A cysteine on one strand of the target, a DUF4189 domain-containing protein, pairs backbone to backbone with the CDR3 loop of the starting nanobody. Nearby, CDR2 meets an aspartate on a target helix. All structures and binding outcomes here are computational predictions, and none has been measured experimentally.

Target sequence: MVLFVLGAGMGAWSQPAPAQQRWAAIDPNSEGSSPVVWGATEEEARQRAVEACKRLSKTCANGPASTNDMKEVFAVMCCTQPRPGCAISAAASRRDALKNVQEMFADAGYKDCSARHYMSAATGKRQ

Starting nanobody: QVQLQESGGGLVQPGGSLRLSCAASGDTSSINTMGWYRQAPGHQRELVAVKSRRGLAYYTESVKGRFTISRDNARKMVYLQMNSLKPEDTAVYYCNADEAGFFIANPGAEDYWGQGTQVTVSS

Structure prediction before any mutation:
């Protein structure tokens, strides 16, 4: 389990965790609908993100964005040329997260791109 | 249409180095990214490193500073230099080639996988 146990207890790091020393992750899909998920390690969070995406979509990127800084945000951007595609990146600000994902699309030759929304790494809530 | 063949895996002591190679054959004109994933027993396959045709690279956090991906588009090769290897790096490493580009969800894009090469880091 879990997590468990992780917010209480004796000594700060005897486990559990507070919001823990955890990773947030999200795997993009072409619908822009994937949820943020969490794990105790980056690997766990990314694996859970891919699983969560696959329950919703057949178009998952299988390349989750992730962060262990709960103050970060994920930016979701989608483009339409040469064909539809969506991607996600994290950063400390919306502007920087959006800039990261714009670079990903520019490198791949996508055009006609727009930000769809942002999501909090801490809460998974759309902003 | 694209076939990938890995080589260079093996058994190495902690702190050692290995270099993986992947040769692509077939029509690679539509491939945007090539890279490496790994899968340890009981785990899902995870991204290790990927490099775009134009040279943009990504590394998963646990390998940054230790692994270097390089790509020779003219020879249709991608390489993974793995230094300072740890027992946690033990896995089957798979070469991947992808039409979709770097972490982009794209309906209808194709991707291709090699058969994998075993890397074991053990004292």
């Amino acid at each position: 389990m879990v997590l468990f146990v992780l917010g209480a207890g004796m000594g700060a790091w005897s486990q559990p965790a507070p919001a823990q020393q955890r990773w947030a992750a999200i795997d993009p899909n072409s619908e822009g609908s994937s949820p943020v998920v969490w794990g105790a390690t980056e690997e766990e969070a990314r694996q859970r993100a891919v699983e969560a995406c696959k329950r919703l979509s057949k178009t998952c990127a299988n390349g989750p964005a992730s962060t262990n800084d709960m103050k970060e945000v994920f930016a979701v951007m989608c483009c339409t040329q040469p064909r539809p595609g969506c991607a996600i990146s994290a950063a400390a600000s919306r502007r920087d997260a959006l800039k990261n994902v714009q670079e990903m699309f520019a490198d791949a030759g996508y055009k006609d791109c727009s930000a769809r929304h942002y999501m909090s790494a801490a809460t998974g809530k759309r902003q | 249409q694209v076939q990938l063949q890995e080589s260079g895996g093996g058994l190495v002591q902690p702190g050692g180095s290995l270099r993986l190679s992947c040769a692509a054959s077939g029509d690679t004109s539509s491939i945007n990214t090539m890279g490496w994933y790994r899968q340890a027993p009981g785990h899902q396959r995870e991204l290790v490193a990927v490099k775009s045709r134009r040279g943009l690279a990504y590394y998963t956090e646990s390998v940054k500073g230790r692994f270097t991906i390089s790509r020779d588009n003219a020879r249709k090769m991608v390489y993974l230099q793995m230094n300072s290897l740890k027992p946690e790096d033990t896995a089957v490493y798979y070469c991947n080639a992808d039409e979709a580009g770097f972490f982009i969800a794209n309906p209808g894009a194709e991707d291709y996988w090699g058969q994998g090469t075993q890397v074991t880091v053990s004292s």

Residues are numbered sequentially along each chain, not by an antibody scheme. Each candidate makes one mutation in the baseline, the best nanobody so far, and is compared with it.

## Candidate 1: F103I

F103I, in CDR3, gives a poorer predicted binder. The phenylalanine rests against target G63 and M104, whereas the nanobody with the smaller, branched isoleucine cannot be placed reliably. The ring may help seat the loop as it is arranged in this baseline.

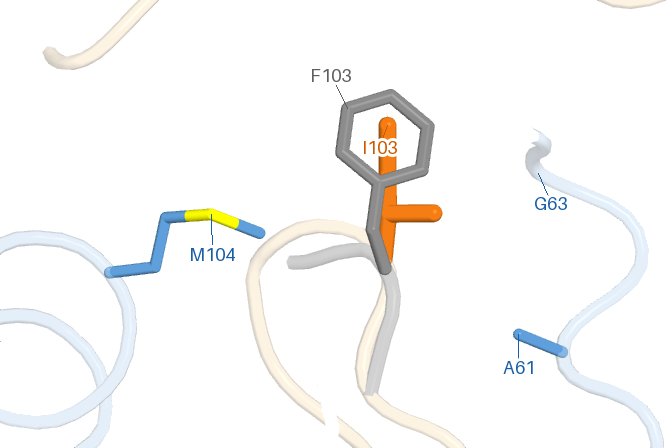
F103I beside target A61, G63 and M104, with the old side chain gray, the new one orange and target residues blue. These views use one predicted model apiece and draw its polar contacts as dashes; only those that persist from model to model count as bonds in the text.

## Candidate 2: L56G

With L56G in CDR2, the nanobody is a poorer predicted binder. Leucine lies against target D107, and with glycine no dependable binding arrangement emerges. Removing the side chain may both cost that contact and loosen the loop.

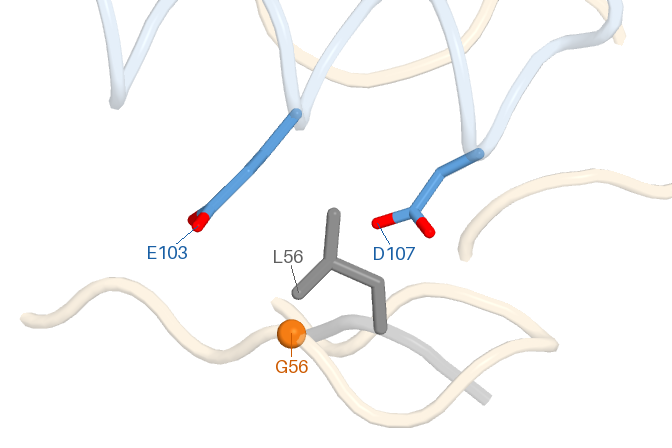
L56G with target E103 and D107.

## Candidate 3: A105M

The CDR3 mutation A105M makes a poorer predicted binder. Alanine nestles among target P28, N29 and A61 while its backbone hydrogen-bonds to that of target C86. Methionine leaves the placement uncertain, plausibly because a long side chain cannot fit where the backbones come so close.

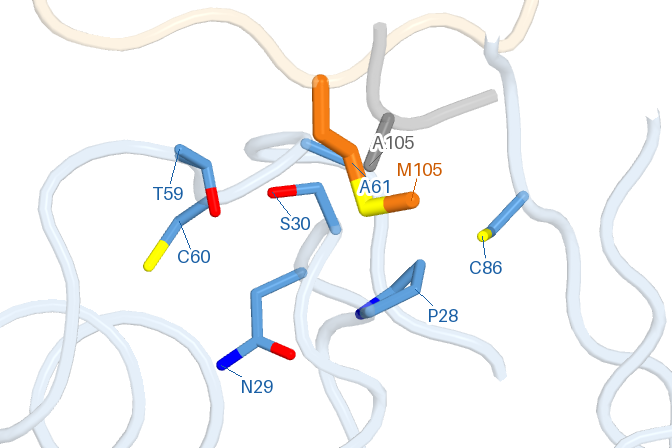
A105M among target P28, N29, A61 and C86.

## Candidate 4: Y58T

Y58T, in CDR2, yields a poorer predicted binder. The tyrosine only grazes target E42 and R46, yet the threonine version finds no convincing position on the target. Such light contacts do not explain the loss.

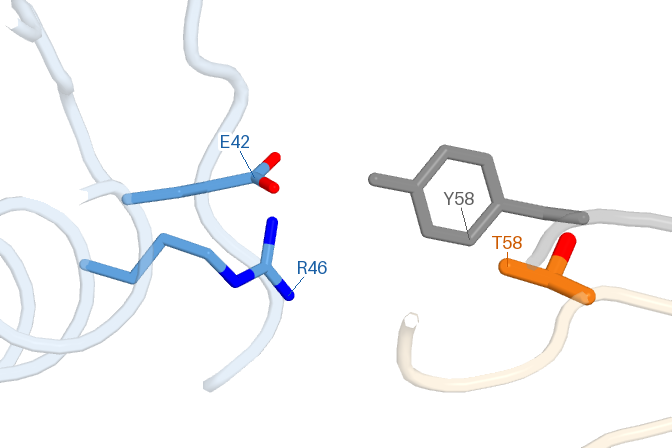
Y58T near target E42 and R46.

## Candidate 5: N106V

The candidate carrying N106V in CDR3 is a better predicted binder and becomes the baseline. Asparagine leans on target R83 and hydrogen-bonds to target Y110. Valine gives up that bond and packs against both, suggesting that the tyrosine ring and the arginine's hydrocarbon stem suit a nonpolar neighbor. The backbone of binder P107 also gains a hydrogen bond to R83, while binder F102 loses its packing against target M104.

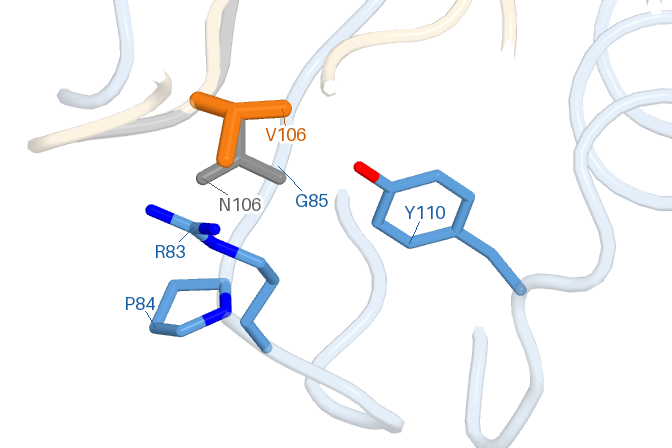
N106V with target R83, P84, G85 and Y110.

## Candidate 6: L56K

L56K in CDR2 produces a better predicted binder and is carried forward. Leucine only brushes target D107 in this baseline, and so does lysine, though its positive charge may attract the aspartate from a distance. The new contacts are in CDR3: binder D98 hydrogen-bonds to target N62, and binder F102 gains packing and a backbone hydrogen bond with the same residue.

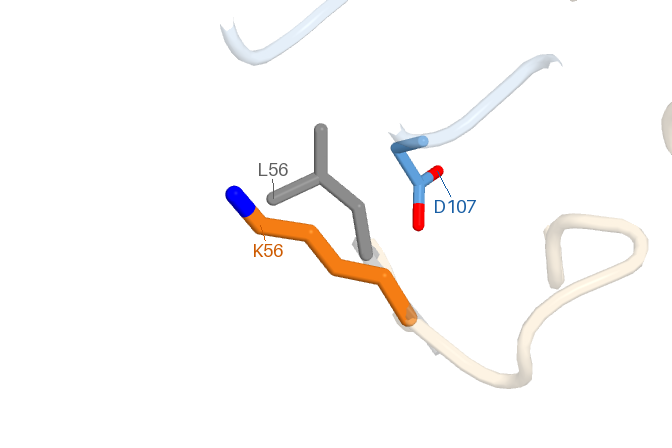
L56K beside target D107.

## Candidate 7: A105K

With A105K in CDR3, the candidate is a far poorer predicted binder. Alanine is enclosed by target P28, N29, T59, C60 and A61 and pairs with the backbone of target C86. Lysine gives no trustworthy complex. As with methionine, crowding is the likely cause, and burying a charge may add to the cost.

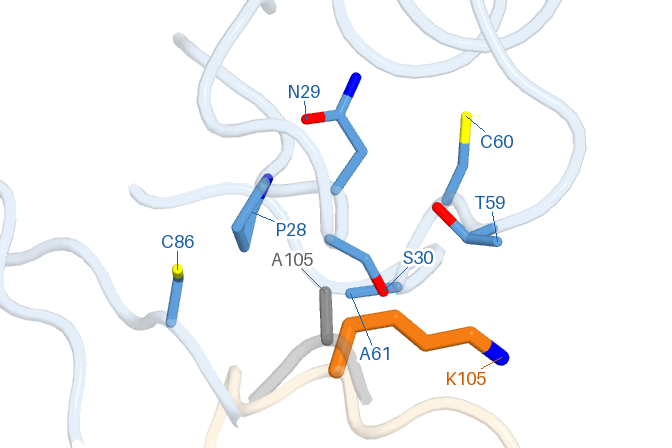
A105K among target P28, N29, T59, C60, A61 and C86.

## Candidate 8: E99Y

E99Y, in CDR3, results in a poorer predicted binder. Glutamate forms a salt bridge with target R83. Tyrosine hydrogen-bonds to that arginine and lies against it, but these neutral contacts apparently cannot replace the charge pair. Binder G108 also loses its backbone bond to R83, and binder A105 its packing against target T59.

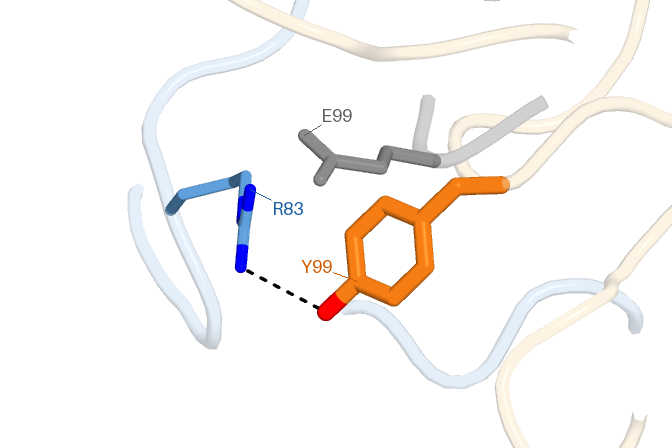
E99Y beside target R83.

## Candidate 9: S52K

The CDR2 mutation S52K gives a far poorer predicted binder. Serine hydrogen-bonds to target D107, whereas lysine merely rests against it. Binder R54 stops packing against D107, and binder D98 and F102 lose hydrogen bonds to target N62. Despite its complementary charge, lysine is probably too long to bond where serine does.

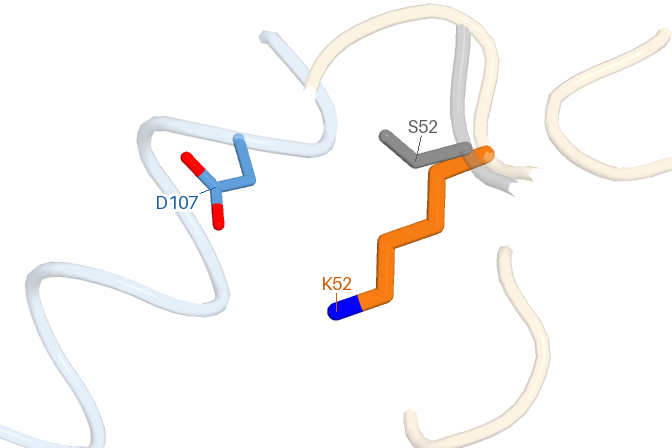
S52K with target D107.

## Candidate 10: F102P

F102P in CDR3 makes a better predicted binder, which becomes the baseline. Phenylalanine packs against target N62 and G63 and shares backbone hydrogen bonds with both. Proline, which has no backbone NH, gives these up and only skims target M104 and A108.

The gain may come from a stiffer loop that seats its neighbors differently. Binder Y37 now bonds to the backbone of target N62, binder Y58 packs against target M104, and the backbone bond to target Y110 passes from binder A100 to G101. Binder A105 and D111 lose contacts with target T59 and N62, respectively.

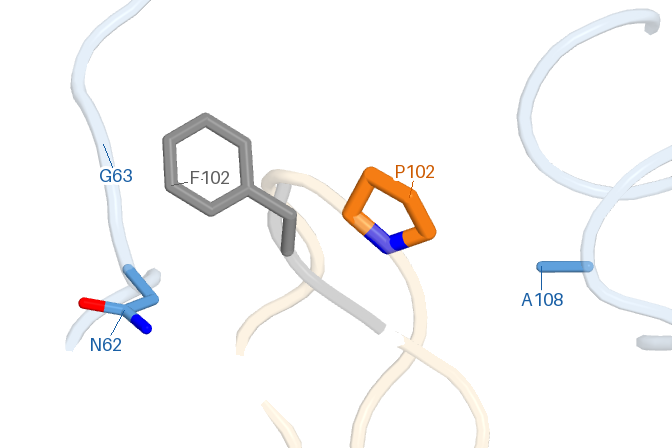
F102P with target N62, G63 and A108.

## Candidate 11: G101S

Introducing G101S into CDR3 leaves a poorer predicted binder. The glycine backbone hydrogen-bonds to target Y110, but serine holds no consistent contact with the target. Binder Y37 and Y58 also lose their contacts with target N62 and M104. The loop may need a backbone shape that glycine adopts more easily.

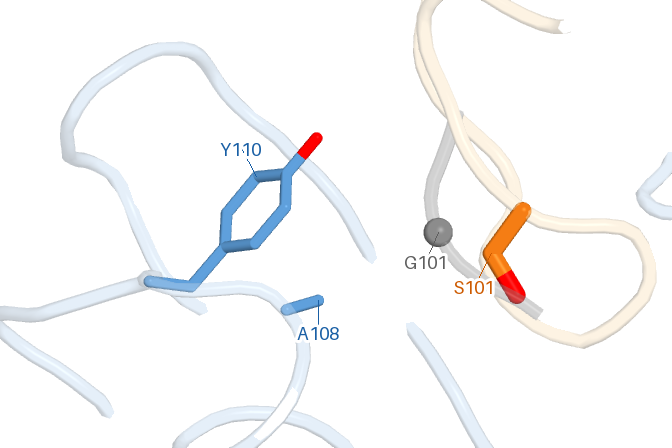
G101S near target A108 and Y110.

## Candidate 12: F103W

The nanobody with F103W in CDR3 is a poorer predicted binder. Tryptophan touches target G63 and M104, just as phenylalanine does, but its bulk may shift the surrounding interface. Binder Y37 loses its bond to target N62, and binder Y58 trades packing against M104 for a hydrogen bond to target D107. New contacts from binder A100 and V106 apparently do not compensate.

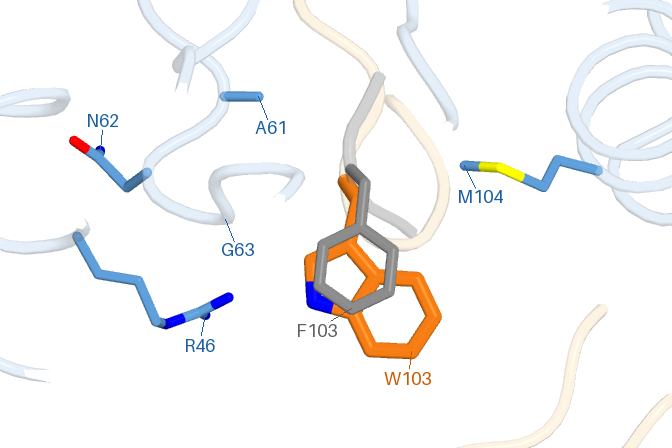
F103W with target R46, A61, N62, G63 and M104.

## Candidate 13: S52D

S52D, in CDR2, yields a poorer predicted binder. In place of serine's hydrogen bond to target D107, two negative charges now sit close together and probably repel. Binder N32, Y37 and R54 also lose their hydrogen bonds to the target backbone, although some contacts form elsewhere.

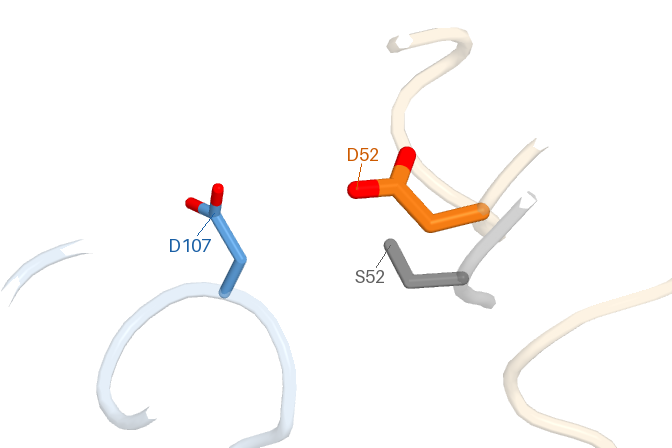
S52D beside target D107.

## Candidate 14: I104F

With I104F in CDR3, the nanobody is a far poorer predicted binder. Isoleucine fits against target G85, F105 and Y110. Phenylalanine keeps F105 but leaves the other two for target A87, M104 and A108, while binder Y37, K56 and Y58 lose contacts. Both side chains are hydrophobic, so shape seems to matter in this pocket.

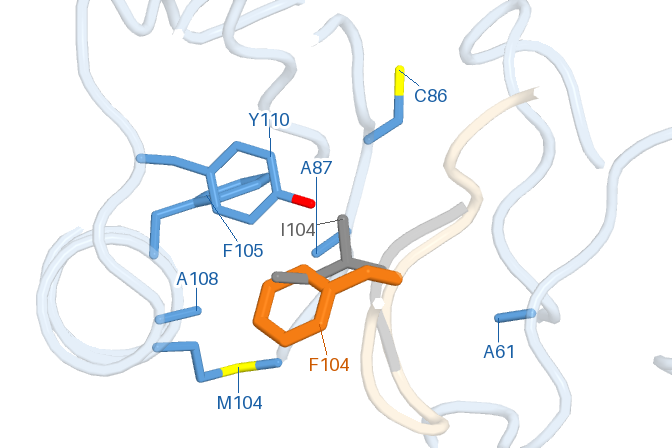
I104F among target A87, M104, F105, A108 and Y110.

## Candidate 15: K56Y

K56Y in CDR2 produces a poorer predicted binder. In this baseline lysine packs against target D107, which tyrosine hardly reaches. Contacts are also reshuffled elsewhere, with binder N32 and Y37 losing hydrogen bonds and binder Q44 gaining one. Lysine outperforming neutral residues here suggests that positive charge helps.

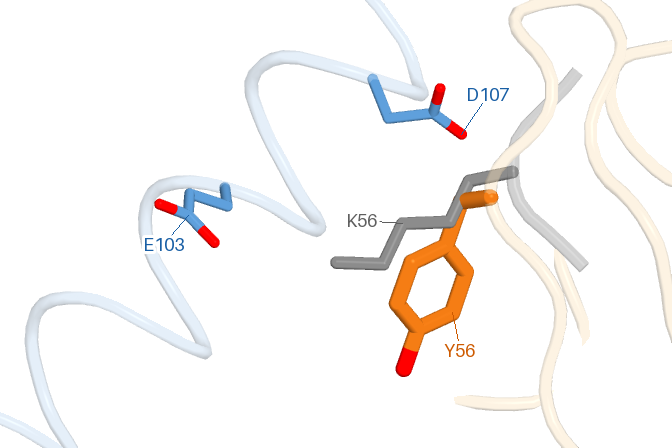
K56Y with target E103 and D107.

## Candidate 16: F103I

F103I, now in a baseline carrying L56K, F102P and N106V, gives a far better predicted binder and is kept. This CDR3 isoleucine retains phenylalanine's contact with target G63 but not with target M104. The framework gains contacts: binder L47 packs against G63, binder T60 hydrogen-bonds to target R46, and binder E61 meets target E42. Binder D98 loses its bond to target N62.

The same mutation made the starting nanobody a poorer predicted binder, so its value depends on context. The smaller side chain may let the framework approach once the neighboring proline has reshaped the loop, but no candidate isolates which earlier mutation matters.

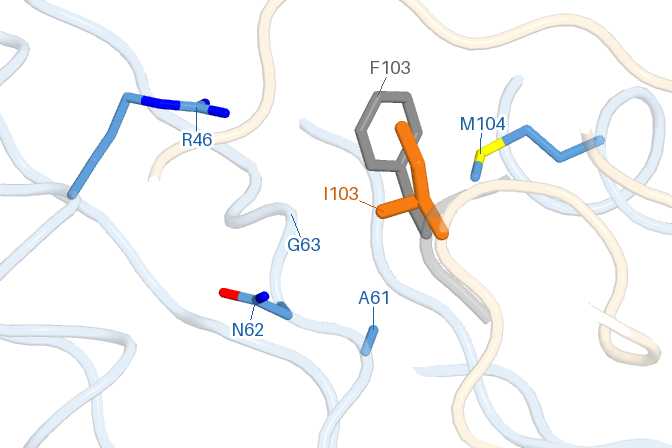
F103I with target R46, A61, N62, G63 and M104.

## Candidate 17: R54A

R54A, in CDR2, gives a comparable predicted binder, and the baseline keeps its arginine. That residue hydrogen-bonds to the backbone of target A106, whereas alanine makes only glancing contact with target D107. The bond appears to contribute little.

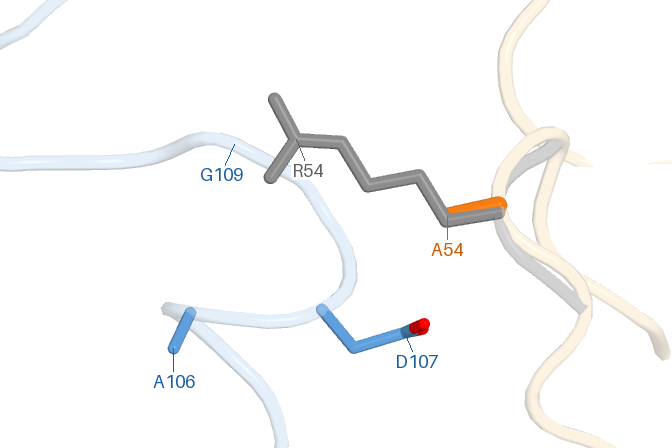
R54A near target A106, D107 and G109.

## What the target favors

The best design is candidate 16, a far better predicted binder than the starting nanobody, with a confidently modelled interface. It carries L56K, F102P, F103I and N106V.

Final nanobody: QVQLQESGGGLVQPGGSLRLSCAASGDTSSINTMGWYRQAPGHQRELVAVKSRRGKAYYTESVKGRFTISRDNARKMVYLQMNSLKPEDTAVYYCNADEAGPIIAVPGAEDYWGQGTQVTVSS

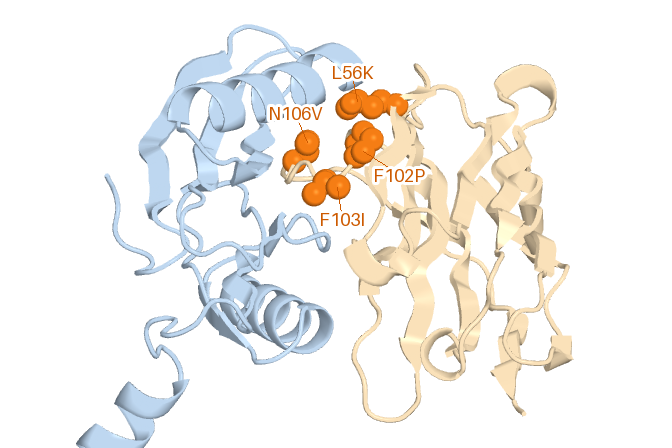
The final complex, with the target pale blue, the binder pale orange and side chains that differ from the start as orange spheres.

The predictions favor a compact, largely nonpolar CDR3 at the center of the interface. On the binder, that means a small alanine at 105 against the backbone of target C86, isoleucine at 104 in the pocket by target F105, and valine at 106 against target R83 and Y110. Glycine at binder 101 and proline at 102 appear to shape the loop, while isoleucine at 103 is favored only in the later background, where the framework gains contacts with the helix bearing target E42 and R46.

Around this core, the predictions favor glutamate at binder 99 to pair with target R83, and, facing target D107, a short hydrogen-bond donor at binder 52 and lysine at 56. Tyrosine is preferred to threonine at binder 58, while 54 tolerates alanine. They disfavor binders with long side chains at 105, phenylalanine at 104, tryptophan at 103, serine at 101, or either charge at 52.